# Reading a nanobody's interface with a RES domain protein, edit by edit

The surface this nanobody covers on its target, a RES domain-containing protein from Pseudomonadota, is a patchwork of helices and loops. Stretches from near both ends of the chain meet here, offering hydrophobic side chains, polar groups and exposed backbone.

Target sequence: MIRAIRITKAKYANQAFTGQGGLFVSGRWHRKMVPMVYCSSTCSLATLEVFVNLQEGAKKIKFVSFEVSMPDGLVIDIESITSLPKRWRNEPPEEGTKKIGSDWARSMGSAVLSVPSATVPSERNYLLNPMHLDFSKVTINKAVPFSFDSRLWK

Starting nanobody: EVQLVESGGGLVQPGGSLTLSCAASGFTSGELYDAWYRQAPGKKRELVAGITYEGRDGYMDSVKGRFTISRDNAKNSVYLQMNSLRAEDTAVYYCARVDRSKERNRYRYHWGQGTLVTVSS

Predicted starting complex, target first:
Amino acid sequence: MIRAIRITKAKYANQAFTGQGGLFVSGRWHRKMVPMVYCSSTCSLATLEVFVNLQEGAKKIKFVSFEVSMPDGLVIDIESITSLPKRWRNEPPEEGTKKIGSDWARSMGSAVLSVPSATVPSERNYLLNPMHLDFSKVTINKAVPFSFDSRLWK
Amino acid sequence: EVQLVESGGGLVQPGGSLTLSCAASGFTSGELYDAWYRQAPGKKRELVAGITYEGRDGYMDSVKGRFTISRDNAKNSVYLQMNSLRAEDTAVYYCARVDRSKERNRYRYHWGQGTLVTVSS
Repeated sequence: MIRAIRITKAKYANQAFTGQGGLFVSGRWHRKMVPMVYCSSTCSLATLEVFVNLQEGAKKIKFVSFEVSMPDGLVIDIESITSLPKRWRNEPPEEGTKKIGSDWARSMGSAVLSVPSATVPSERNYLLNPMHLDFSKVTINKAVPFSFDSRLWK
Repeated sequence: EVQLVESGGGLVQPGGSLTLSCAASGFTSGELYDAWYRQAPGKKRELVAGITYEGRDGYMDSVKGRFTISRDNAKNSVYLQMNSLRAEDTAVYYCARVDRSKERNRYRYHWGQGTLVTVSS
């Protein structure tokens, strides 16, 4: 079993694993109109990944965290299916990584793809394909309240 | 148990219109995300349009302005209005719905059987 963490705004807790945000915005590993769920290997990585994208006023937003458990057999490493583009870490995200993640999701190649974090490249994020038949084998624990340490807001 | 049944497919000339319907049964509570997908011959299934639980809709670029997704909660139905149809819109169209299972820790997509749309002169 592989554990992962997803942190999201509390008001979206009921839709946190539908991938519906992908209807409206792209991310590093998906094009618009590609459902995809992002998780991190640790709570600290998940915290950093969310924090670096927060806008002004986020101090008042309520967050929750989810612990996710997935069978090892559901996970493929991205390095086993492609080489990463040279600029895979660039900000804003470039088409190369969006294409790779979108093609993986549409191919139904696995329920989960393990990718390096652009923020902390030695650590892994997990992309979950909610459309994959085996997604139902992923266990999502109850949301628990989450707060950023107050010192992060300085 | 959730069942989705599509209807409204058929043969239509380029520039014509069709309305696809998706009747849902067996689902009564609230965290609905509905979508229409299509699969053309020899192609991968692709998301055409989606509508979120709060009613916000999104479209693939090639259909934006021509297709409209809508949901009627009273009839437990989802619709795809397709206008200005083109040959490249020929595909089997699938209705999809996400619910949270009573097992509380699981999400599941439910799929219809599909309805064929053929756009041909």

Residues are numbered sequentially along each chain, not by an antibody scheme. All structures and effects on binding are computed, and none has been tested in the lab. Each variant is compared with the working design, the best so far, and its edit is carried forward only if it outperforms that design.

## E31R

Glu31, in the binder's CDR1 loop, rests against the target's Asn14. What happens when arginine reverses its charge?

Result: The variant outperforms the starting nanobody in silico, and E31R joins the working design. Arg31 makes no lasting contact with the target, so direct contacts do not explain the gain.

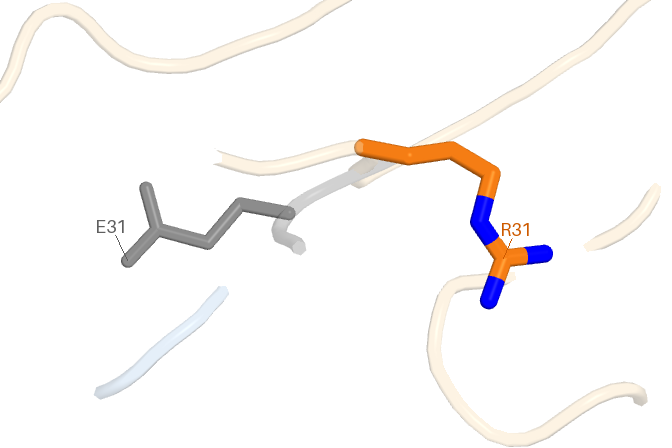
E31R with the old binder laid onto the new pose, the old side chain gray and the new one orange; target residues, blue in close-ups, are too distant to appear here. Only one of the repeated predictions is pictured each time, with dashes for its possible hydrogen bonds; some don't hold up in repeat predictions, and the text doesn't count them.

## L32P

Next door in CDR1, Leu32 lies against the target's Thr18. How does proline fare in its place?

Result: L32P underperforms in silico. Pro32 loses touch with the target, although the binder's Arg100 gains a hydrogen bond to target Asn14. Proline restricts the backbone and lacks an amide hydrogen, which may not suit this loop.

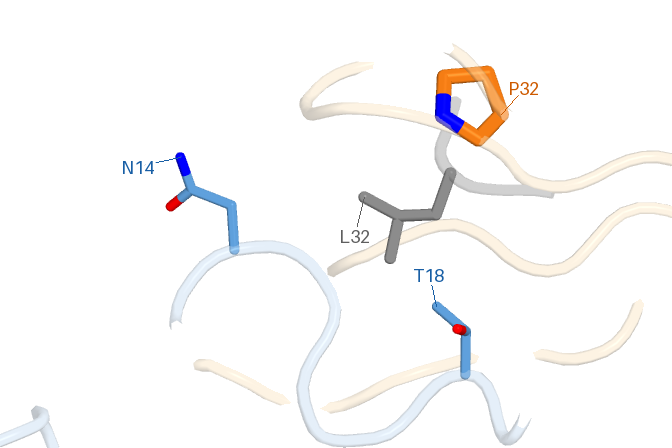
L32P beside target Asn14 and Thr18.

## Y107L

Tyr107, in the binder's CDR3, nestles among target Phe17, Thr18, Phe135 and Ile140, and hydrogen-bonds to the target backbone at Asn14 and Phe17. What does leucine do here?

Result: It underperforms in silico by a wide margin. Leu107 still meets target Phe17, Thr18 and Phe135, but loses Ile140 and the hydrogen bonds. The backbone bond between binder Asn105 and target Ile140 also goes. Leucine probably lacks both the reach and the polar tip this pocket favors.

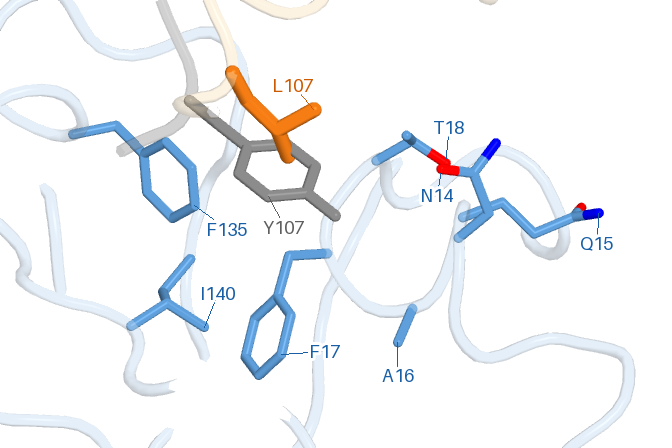
Y107L among target residues including Asn14, Phe17, Thr18, Phe135 and Ile140.

## T52N

In the binder's CDR2, Thr52 sits against target Gln20 and Phe24. How does asparagine, another small polar residue, compare?

Result: The variant underperforms heavily in silico. No reliable binding pose emerges, so there are no new contacts to interpret. Threonine's compact, branched shape may matter to the fit.

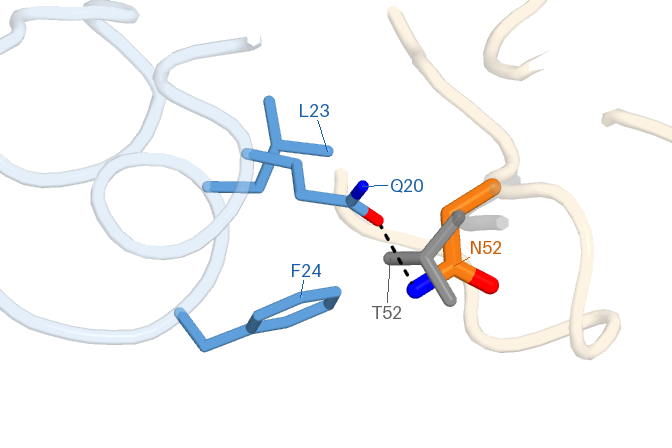
T52N with target Gln20, Leu23 and Phe24.

## E54D

Glu54, also in CDR2, hydrogen-bonds to target Gln15 and Gln20. What follows when aspartate puts the same charge on a shorter side chain?

Result: In silico, E54D underperforms the working design. Asp54 has no consistent partner on the target, suggesting that the carboxylate needs glutamate's extra methylene to reach the glutamines.

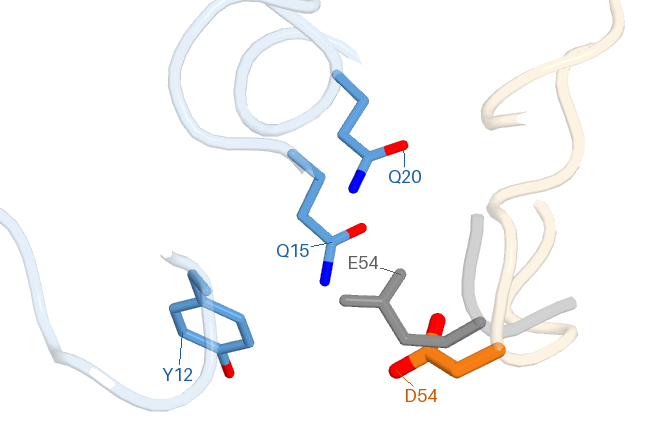
E54D near target Tyr12, Gln15 and Gln20.

## Y107F

The binder's Tyr107 combines hydrophobic packing with hydrogen bonds to the backbone of target Asn14 and Phe17. What if phenylalanine keeps the ring and omits the hydroxyl?

Result: This variant underperforms in silico. Phe107 retains target Phe17, Thr18 and Ile140, but loses Phe135 and the hydrogen bonds, and binder Asn105 again loses its backbone bond to target Ile140. The setback is smaller than with leucine, which suggests that ring and hydroxyl both contribute.

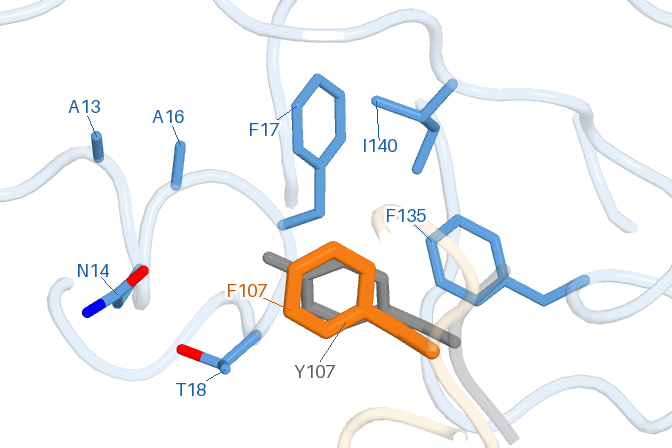
Y107F with target residues including Asn14, Phe17, Thr18, Phe135 and Ile140.

## Y33L

Back in CDR1, Tyr33 leans on target Gln20 and Leu23. How does the design respond to leucine?

Result: Y33L outperforms in silico and is carried forward alongside E31R. Leu33 touches only Gln20 on the target. Elsewhere, binder Arg100 gains a hydrogen bond to target Asn14, and binder Arg108 settles against target Ser136. A trimmer hydrophobic side chain may let CDR3 seat more comfortably.

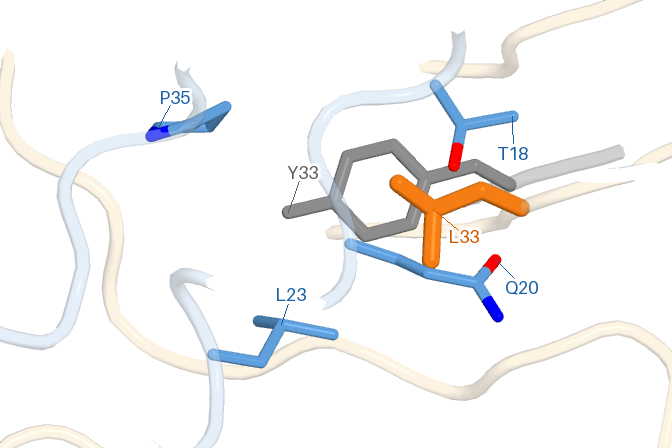
Y33L alongside target Thr18, Gln20, Leu23 and Pro35.

## K102I

Lys102 belongs to the binder's CDR3 but has no regular contact with the target. What does hydrophobic isoleucine change?

Result: The variant runs about level with the working design in silico, and lysine stays. Ile102 finds no partner either, which probably explains the indifference.

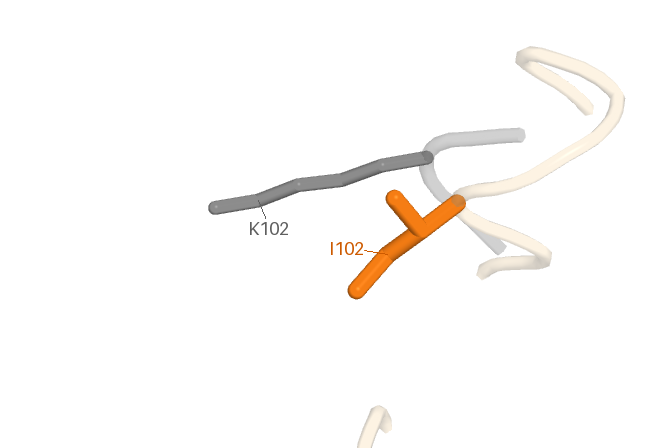
K102I, with no target residue near enough to draw.

## Y107S

In the current working design, Tyr107 contacts target Phe17, Thr18, Phe135 and Ile140 and hydrogen-bonds to the backbone of target Asn14. How does serine, a hydroxyl without a ring, perform?

Result: It underperforms sharply in silico. Ser107 only grazes target Phe17 and Phe135. The salt bridge from binder Asp61 to target Lys32 disappears, as does binder Arg108's contact with target Ser136, while binder Tyr109 gains a hydrogen bond to target Thr18's backbone. The hydroxyl seems useful only with a ring to position it and fill the pocket.

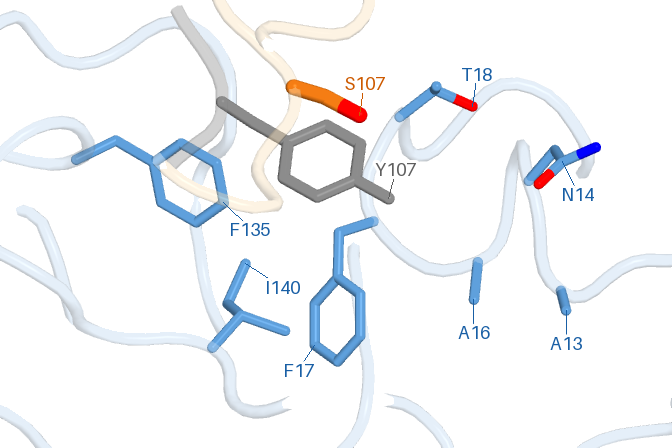
Y107S amid target residues including Asn14, Phe17, Phe135 and Ile140.

## N105V

Asn105 of CDR3 pairs with target Ile140 through a backbone-to-backbone hydrogen bond. What is the effect of a valine side chain?

Result: N105V underperforms in silico. Val105 keeps the backbone bond and adds packing against target Ile140, but binder Asp61 and Arg108 part from target Lys32 and Ser136, respectively. The local gain may come at the cost of the wider fit.

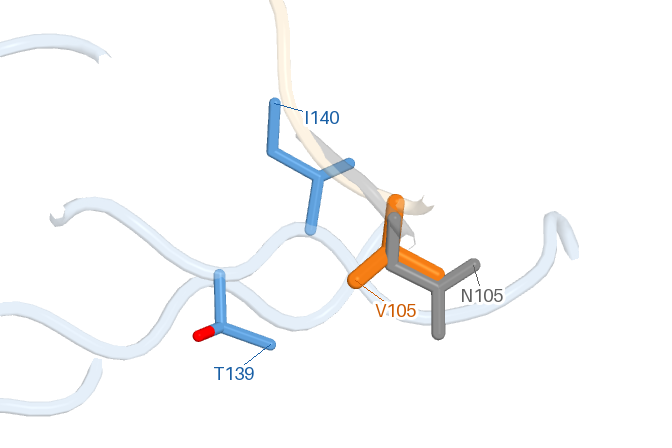
N105V next to target Thr139 and Ile140.

## R100Y

The binder's Arg100, in CDR3, hydrogen-bonds to target Asn14. What comes of exchanging it for tyrosine?

Result: By a large margin, the variant underperforms in silico. Tyr100 does not hold onto the target, binder Val98 leaves target Thr18, and binder Asn105 loses its backbone bond to target Ile140. Arginine's long, flexible side chain may support the arrangement of CDR3 in a way a rigid ring cannot.

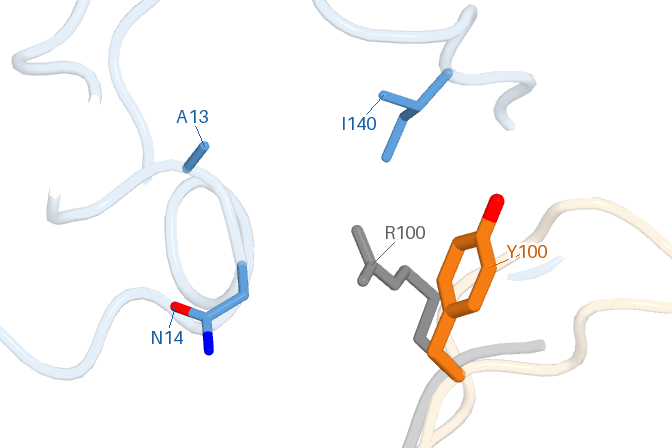
R100Y with target Ala13, Asn14 and Ile140.

## T52W

The binder's Thr52 still lies against target Gln20 and Phe24. How does tryptophan, with its broad aromatic surface, behave there?

Result: T52W strongly underperforms in silico. The nanobody adopts a different pose, with Trp52 against the target's Arg106. The large ring probably does not fit the original site. Together with T52N, this suggests a position sensitive to both size and shape.

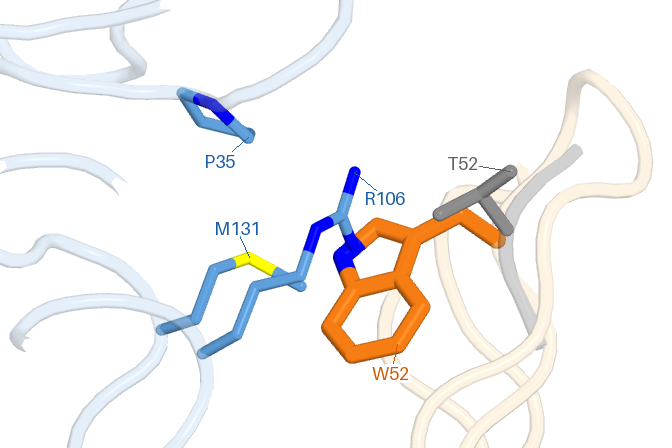
T52W with the old binder laid onto the new pose, showing target Pro35, Arg106 and Met131.

## L33T

Leu33, carried forward in CDR1, touches target Gln20. What happens with the smaller, more polar threonine?

Result: The variant underperforms substantially in silico. Binder Thr33 and Glu54 both form hydrogen bonds to target Gln20, and binder Tyr109 bonds to target Thr18's backbone, but binder Asp61 loses its salt bridge to target Lys32. New hydrogen bonds must displace bonds to water, so they may be worth less here than leucine's nonpolar packing.

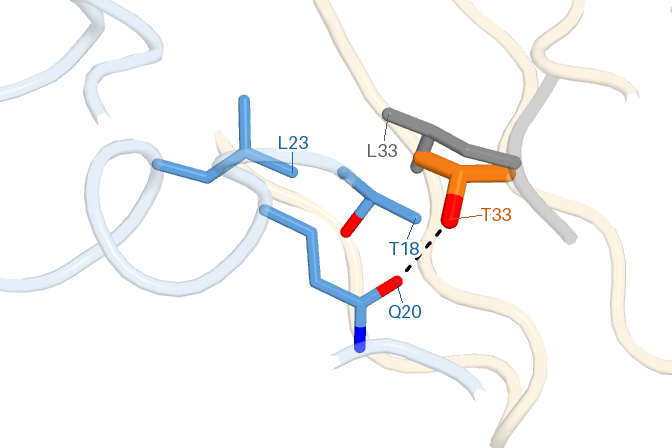
L33T beside target Thr18, Gln20 and Leu23.

## G58F

Gly58, in CDR2, just brushes target Phe24 and Met33. What does phenylalanine bring to this hydrophobic patch?

Result: In silico, G58F underperforms by a long way. Phe58 presses against target Leu23, Phe24 and Met33. Target Gln20 gains a hydrogen bond from binder Glu54 but loses binder Leu33, and target Lys32 loses both its salt bridge with binder Asp61 and its like-charge encounter with binder Lys64. The added bulk may wedge nearby parts of the interface apart.

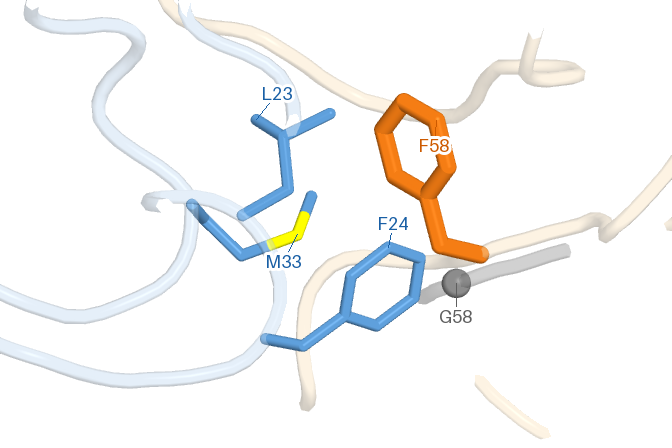
G58F facing target Leu23, Phe24 and Met33.

## Y107K

The binder's Tyr107 occupies the pocket formed by target Phe17, Thr18, Phe135 and Ile140, bonding to target Asn14's backbone. How does lysine, long and tipped with a hydrogen-bond donor, compare?

Result: It underperforms severely in silico. Lys107 merely skims target Ser136, and binder Asp61, Arg100 and Asn105 lose their polar links to the target. Burying a charge among hydrophobic residues is costly, which likely keeps lysine out of the pocket.

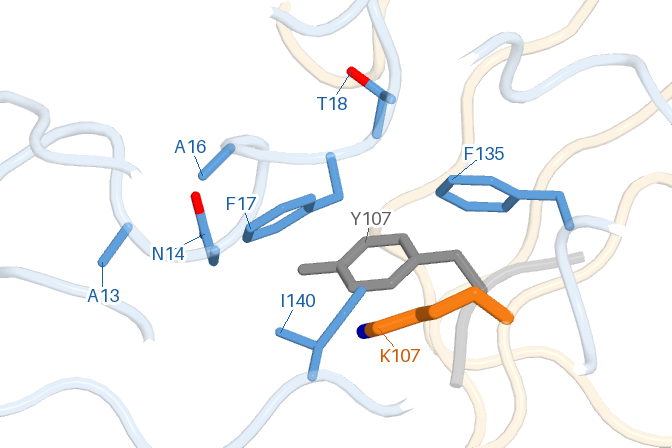
Y107K with target residues including Phe17, Thr18, Phe135 and Ile140.

## L32G

Leu32 of CDR1 rests on target Thr18. What if glycine removes the side chain altogether?

Result: L32G roughly matches the working design in silico and is not carried forward. Gly32 makes no sustained contact, binder Leu33 picks up target Leu23, and binder Asp61 loses its salt bridge to target Lys32. Leucine's contact therefore looks dispensable, making backbone restriction the likelier problem with proline.

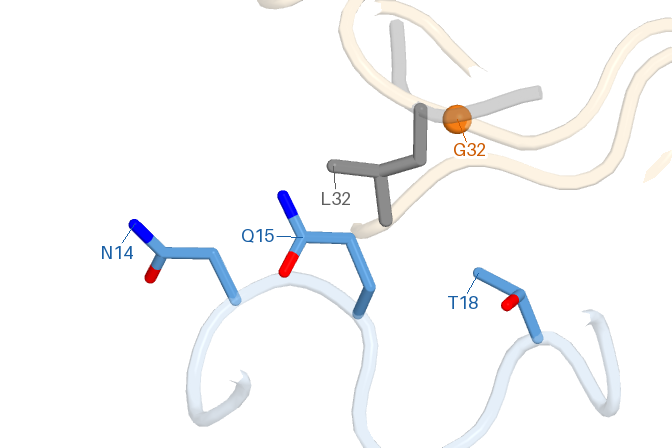
L32G near target Asn14, Gln15 and Thr18.

## Y109A

Tyr109, near the end of CDR3, lies across target Pro130 and Met131. How does the design fare with alanine?

Result: Y109A outperforms the working design in silico by a wide margin and is kept. Ala109 still touches target Met131. In CDR2, binder Tyr53 now meets target Gln15 and makes a backbone hydrogen bond to target Gln20, which also bonds to binder Glu54. Meanwhile, binder Leu33, Val98 and Arg100 give up their previous contacts with target Gln20, Thr18 and Asn14, respectively. Removing the ring may let the nanobody settle with CDR2 closer to the target.

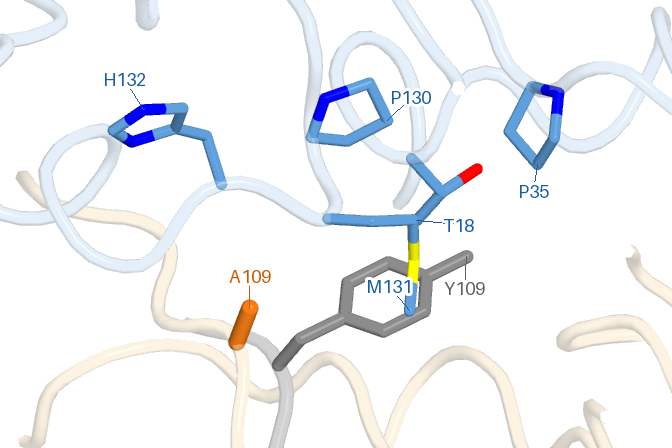
Y109A with target Thr18, Pro35, Pro130, Met131 and His132.

## E31R, Y33L and Y109A together

The best design of the series carries these three edits. It far outperforms the starting nanobody in silico, and its interface is predicted with confidence.

Final sequence: EVQLVESGGGLVQPGGSLTLSCAASGFTSGRLLDAWYRQAPGKKRELVAGITYEGRDGYMDSVKGRFTISRDNAKNSVYLQMNSLRAEDTAVYYCARVDRSKERNRYRAHWGQGTLVTVSS

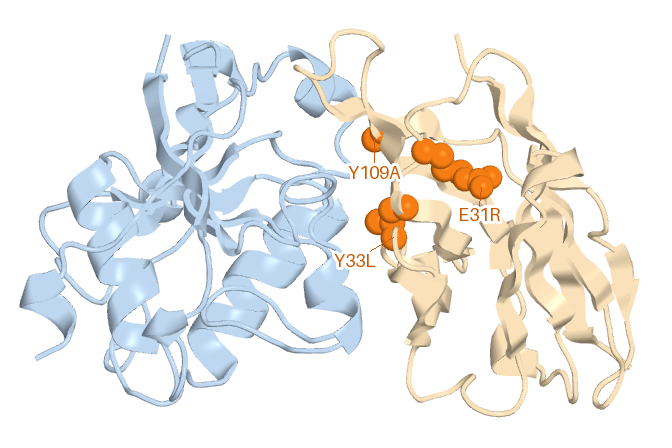
The whole final complex, with the target pale blue, the binder pale orange and the side chains changed by E31R, Y33L and Y109A as orange spheres.

## What this target wants from a binder

The predictions favor tyrosine at binder position 107, its ring among target Phe17, Thr18, Phe135 and Ile140 and its hydroxyl within reach of the target backbone. Nearby in CDR3, they favor Arg100, which bonds to target Asn14's backbone in the final model, and Asn105, whose backbone pairs with target Ile140.

In the binder's CDR2, the models prefer compact Thr52 against target Gln20 and Phe24, Glu54 with the length to reach target Gln15 and Gln20, and glycine over phenylalanine at 58. Binder framework residues Tyr37, Leu47 and Trp111 cover hydrophobic surface around target Met131 and Met33, although no variant tests them.

Smaller nonpolar residues are favored over tyrosine at binder positions 33 (leucine) and 109 (alanine). Arginine is preferred to glutamate at 31 for reasons the contacts leave open, while 32 tolerates glycine and 102 tolerates isoleucine.

The predictions argue against replacing the binder's Tyr107 or Thr52, shortening Glu54, or introducing proline at 32, threonine at 33, valine at 105 or an aromatic ring at 58 or 100. Several of those edits add contacts and still underperform, so a new contact is best judged by what happens to the whole modeled interface.